Scientist: An arginine stands on a helix of our target, large ribosomal subunit protein uL22 from unclassified Elusimicrobiota, one turn from an aspartate. A nanobody is modelled against this site.

The target sequence is: MEAICKLRYQRYGRRKVGQLLDQIRGKSLFQAEQILANIPMKATELVNDAVRSAGANLSVKLGKKLDLKTVWVTTAYADQGPMKMLRRVQPGPQGRAMPFKRKMCHITVAVSDIKGGAGK

The starting nanobody is: QVQLVESGGALVQPGGSLRLSCAASGRGFSDYEMRWYRQAPGKEREWVAYISWSGDRTLYEDSVKGRFTISRDDARNTVYLQMNSLKPEDTAVYYCAAVRQEGVSLESYWGQGTQVTVSS

Colleague: The structures and binding effects here are inferred by computation, not observed. Numbering runs sequentially along each chain, without an antibody scheme. Each mutant is compared with the parent sequence, meaning the best design so far.

Scientist: The binder's E107, in CDR3, only grazes target K65. Does E107W give the target a stronger partner?

Colleague: No, a weaker one is predicted. No reliable pose emerges, so contacts can't tell us why.

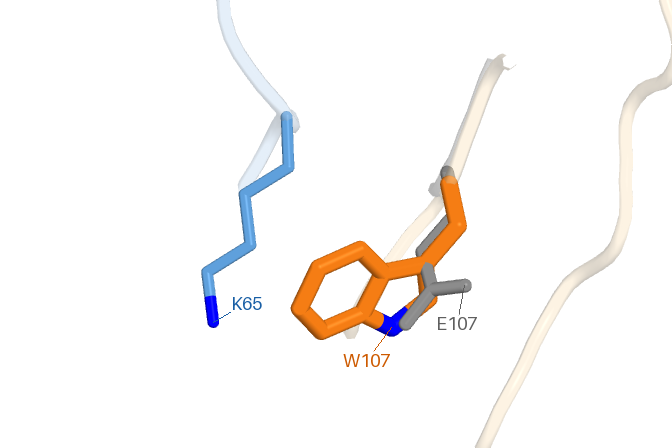
E107W beside target K65, with the old side chain gray, the new one orange and target residues blue. In every panel, a dashed line is a polar contact in that particular model; the text follows the consensus of the predictions, so the two can differ.

Scientist: In CDR2, R57 lies against target E45 and forms a salt bridge with D49. Does R57K do anything to binding?

Colleague: Yes, it strengthens predicted binding and joins the parent sequence. Lysine bridges to both acids, which may help in this setting, and rests against D49, while binder Y50 loses its packing there.

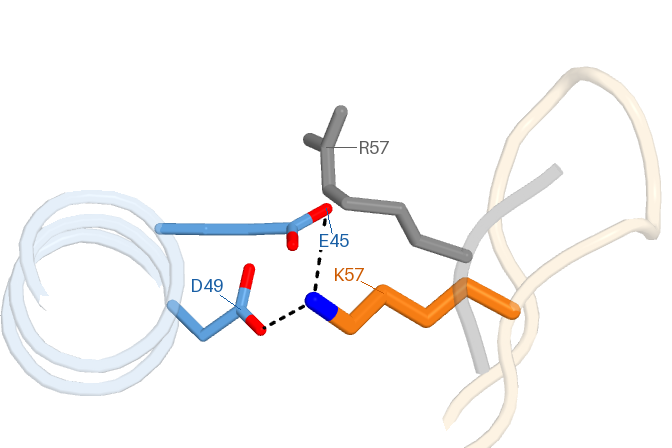
R57K with target E45 and D49.

Scientist: In this parent, E107 touches target K65 and forms a salt bridge with it. Which binds more tightly, the E107A mutant or the parent?

Colleague: The parent, by a wide predicted margin. The mutant has no dependable pose; alanine probably lacks both the reach and the charge to hold that lysine.

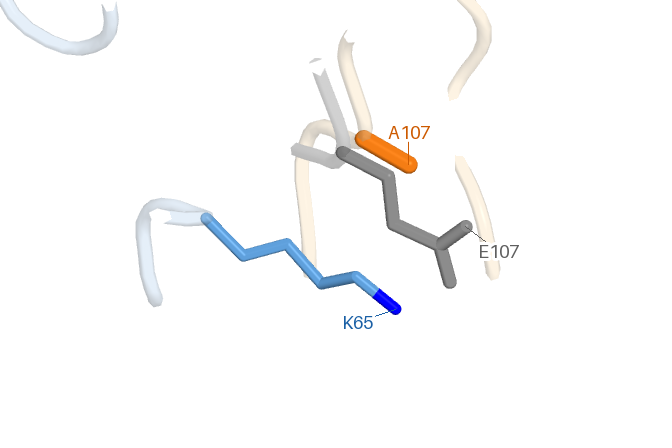
E107A with target K65.

Scientist: Q101 in CDR3 hydrogen-bonds to target E33 and touches target L68. Does Q101E make a stronger partner?

Colleague: No, it is modelled as weaker. Glutamate keeps the L68 contact and gains a salt bridge to target R52, but repulsion from target E33 likely outweighs that.

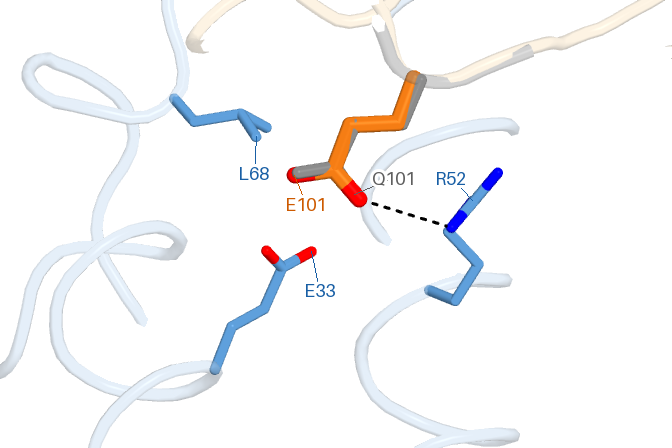
Q101E with target E33, R52 and L68.

Scientist: Back at E107, paired with target K65, does E107M affect binding?

Colleague: Yes, it is predicted to weaken it. Methionine still lies along K65 but forms no salt bridge, suggesting that packing only partly replaces glutamate.

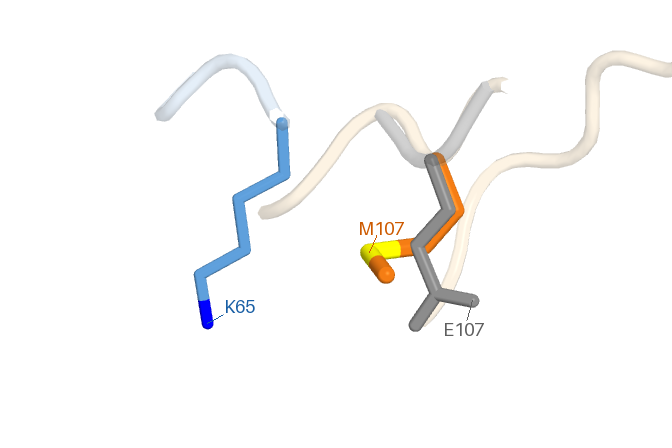
E107M with target K65.

Scientist: R35 in CDR1 hydrogen-bonds to target S53 and nestles against S53 and A56. Which binds more tightly, R35Q or the parent?

Colleague: The parent is expected to, by far. The mutant can't be placed reliably, perhaps because the shorter, neutral glutamine cannot reproduce arginine's fit against the helix.

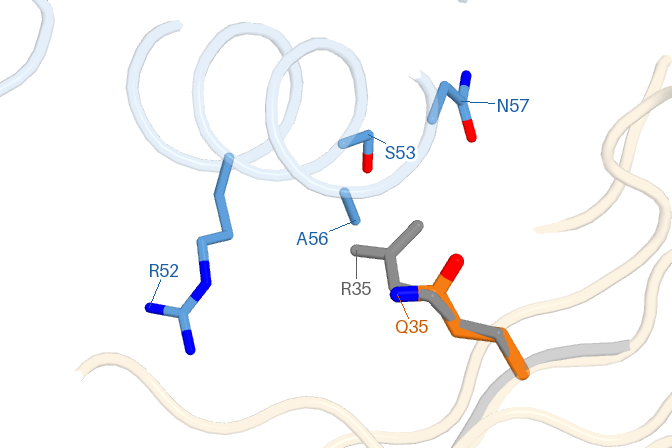
R35Q laid onto the earlier design's pose, with target R52, S53, A56 and N57.

Scientist: Take Q101 again, with its hydrogen bond to target E33 and contact with L68. Does Q101M give a stronger partner?

Colleague: No, a much weaker one in the prediction. Methionine keeps only the L68 contact. Since glutamate keeps it too, glutamine's advantage probably lies in donating that hydrogen bond.

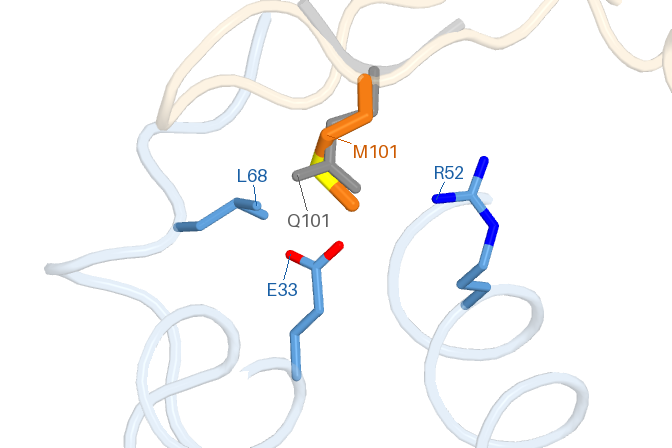
Q101M with target E33, R52 and L68.

Scientist: R35 meets target S53 and A56, while L106 in CDR3 touches target G55 and L68 and pairs backbones with L66. Does R35L with L106M change binding?

Colleague: Yes, computed binding falls sharply, with no trustworthy pose. Losing arginine may be enough, given R35Q, but neither swap is isolated.

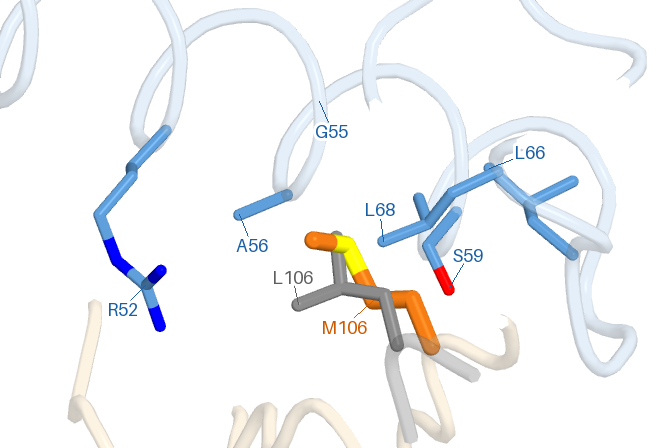
L106M with target R52, G55, A56, S59, L66 and L68.

Scientist: The binder's own E33, in CDR1, forms a salt bridge with target R52, and L59 in CDR2 touches target L7 and D49. Which binds more tightly, the parent or E33K with L59N?

Colleague: The parent is predicted to be far tighter, and the mutant's placement is uncertain. Lysine may repel R52, and asparagine may give up hydrophobic contact; their shares are unknown.

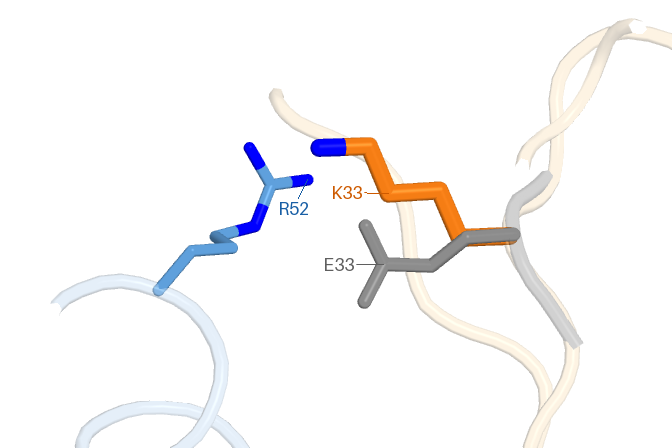
E33K laid onto the earlier design's pose, with target R52.

Scientist: R100 in CDR3 has no consistent target contact. Does R100Y make a stronger partner?

Colleague: No, a weaker one is expected. Tyrosine finds no lasting contact either, and binder K57 gains packing against target E45. The contacts don't explain the loss.

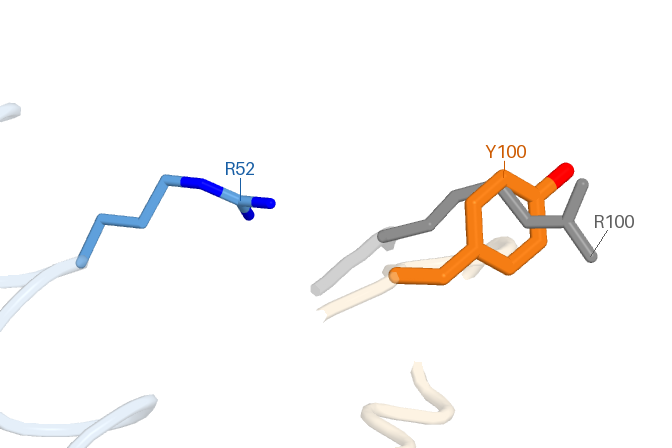
R100Y with target R52.

Scientist: V104 in CDR3 touches target F30 and pairs backbones with L68, while E107 bridges to target K65. Does V104K with E107Y do anything?

Colleague: Yes, it weakens modelled binding. K104 keeps valine's contacts but presses against the like-charged target K69. Y107 touches K65 without a salt bridge, and binder D62 loses packing against target R8. Either charge change could contribute.

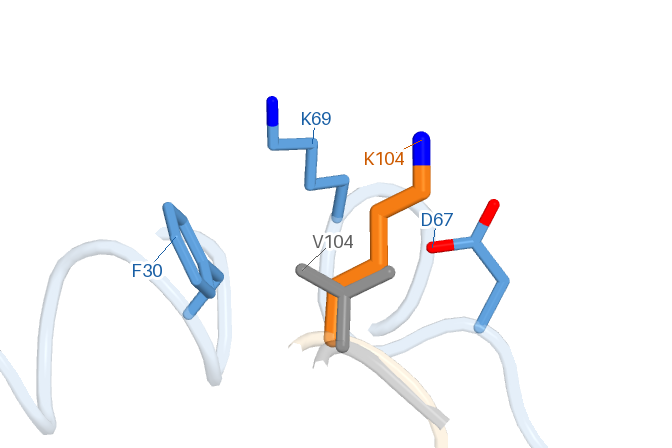
V104K with target F30, D67 and K69.

Scientist: Return to binder E33 and its salt bridge with target R52. Which binds more tightly, E33Y or the parent?

Colleague: The parent, and the predicted gap is large. The mutant settles into no reliable pose. With only this swap made, the loss suggests that R52 needs a negative partner, which a neutral aromatic ring cannot replace.

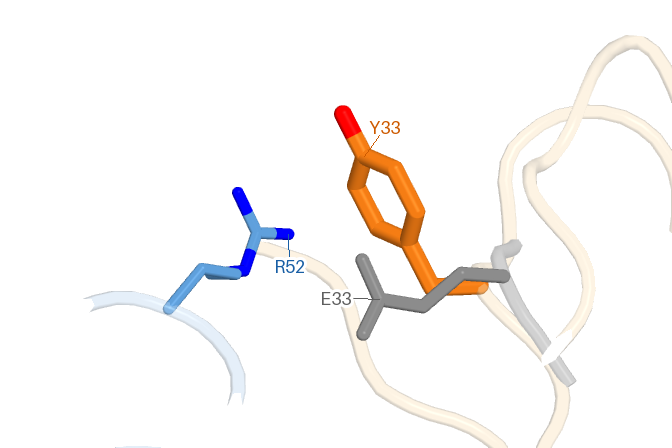
E33Y laid onto the earlier design's pose, with target R52.

Scientist: Next to V104 and its contacts with target F30 and L68, binder S105 just brushes target K65 and L66. Does V104E with S105R make a stronger partner?

Colleague: No, a weaker one, as computed. E104 keeps the old contacts and bridges to target K69, while R105 rests on L66. However, E104 also nears target D67, a possible repulsion, though neither swap can be singled out.

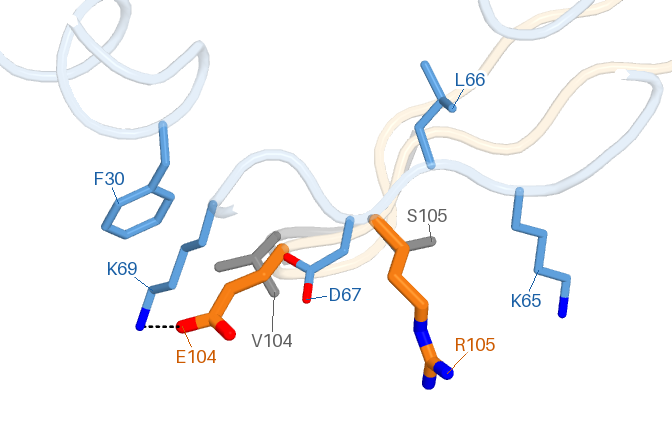
V104E and S105R with target F30, K65, L66, D67 and K69.

Scientist: K57 bridges to target E45 and D49, and S105 skims target K65 and L66. Does K57R with S105W do anything to binding?

Colleague: Not really; it is predicted to be about neutral, so the parent stays. Tryptophan lies across target K65, L66 and D67, but arginine bridges only to D49, and binder V99 loses contact with target A56. Gains and losses may cancel.

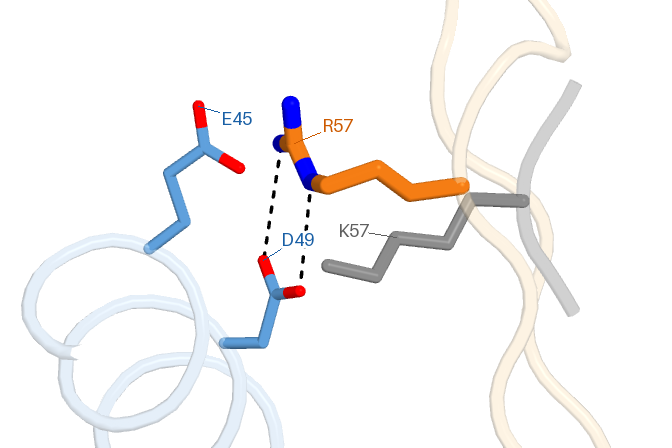
K57R with target E45 and D49.

Scientist: W53 in CDR2 makes no persistent contact with the target. Which binds more tightly, W53S or the parent?

Colleague: The mutant does in the prediction, and W53S enters the parent sequence. Serine makes no persistent contact either, so the contacts leave this gain unexplained.

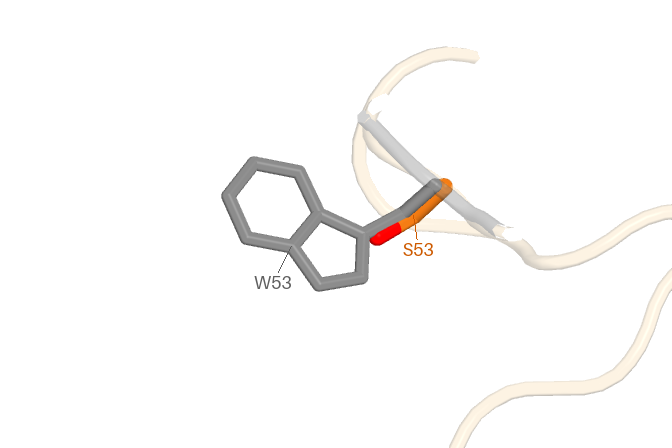
W53S, with no target residue close enough to draw.

Scientist: D31 in CDR1 has no stable target contact, while K57 touches and bridges to target E45 and D49. Does D31T with K57R give the target a stronger partner?

Colleague: Yes, a stronger one is predicted, and both swaps are kept. T31 has no stable contact, and R57 touches both acids but bridges only to D49. Binder Y50 gains packing and a hydrogen bond with D49, and framework R45 meets target V60. Meanwhile, binder D62 and V99 lose contact with target Y9 and A56, respectively. The interface may settle differently, but neither swap alone earns the credit.

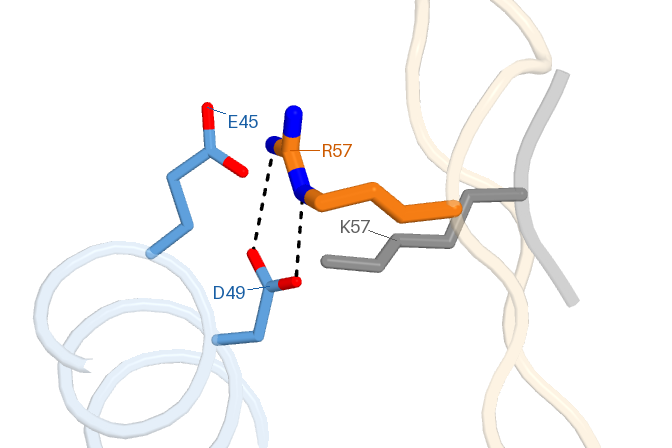
K57R with target E45 and D49.

Scientist: Binder E33 and E107 lie against target R52 and K65, respectively, each with a salt bridge. Does E33L with E107A affect binding?

Colleague: Yes, it is predicted to weaken it greatly, leaving no convincing pose. Removing both salt bridges is the likely cause, consistent with the other swaps at these positions.

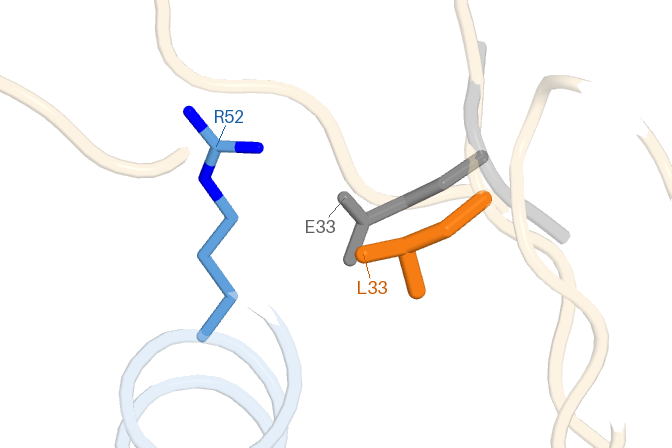
E33L with target R52.

Scientist: Which design comes out best overall?

Colleague: The one carrying D31T and W53S, with position 57 back to arginine. It has a confidently modelled interface and is predicted to bind far better than the start.

Its sequence is: QVQLVESGGALVQPGGSLRLSCAASGRGFSTYEMRWYRQAPGKEREWVAYISSSGDRTLYEDSVKGRFTISRDDARNTVYLQMNSLKPEDTAVYYCAAVRQEGVSLESYWGQGTQVTVSS

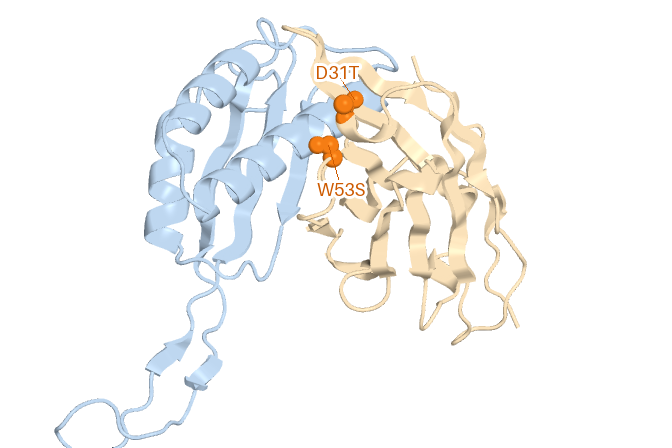
The final complex, with the target pale blue, the binder pale orange and side chains that differ from the start as orange spheres.

Scientist: What does this target want from a binder?

Colleague: The predictions favor glutamates at binder positions 33 and 107, facing target R52 and K65, arginine at 35 against target S53 and A56, and glutamine at 101 to hydrogen-bond with target E33. Position 57 suits a positive side chain beside target E45 and D49, with lysine or arginine depending on context.

In the model, hydrophobic V104 and L106 also pair backbones with target L68 and L66, while framework Y37, W47 and W110 cover target N57, L7 and V60. Away from direct contact, the predictions prefer serine to tryptophan at 53 and arginine to tyrosine at 100. They disfavor trading the key polar side chains for hydrophobic ones, and placing like charges together, even when a new salt bridge comes with the swap.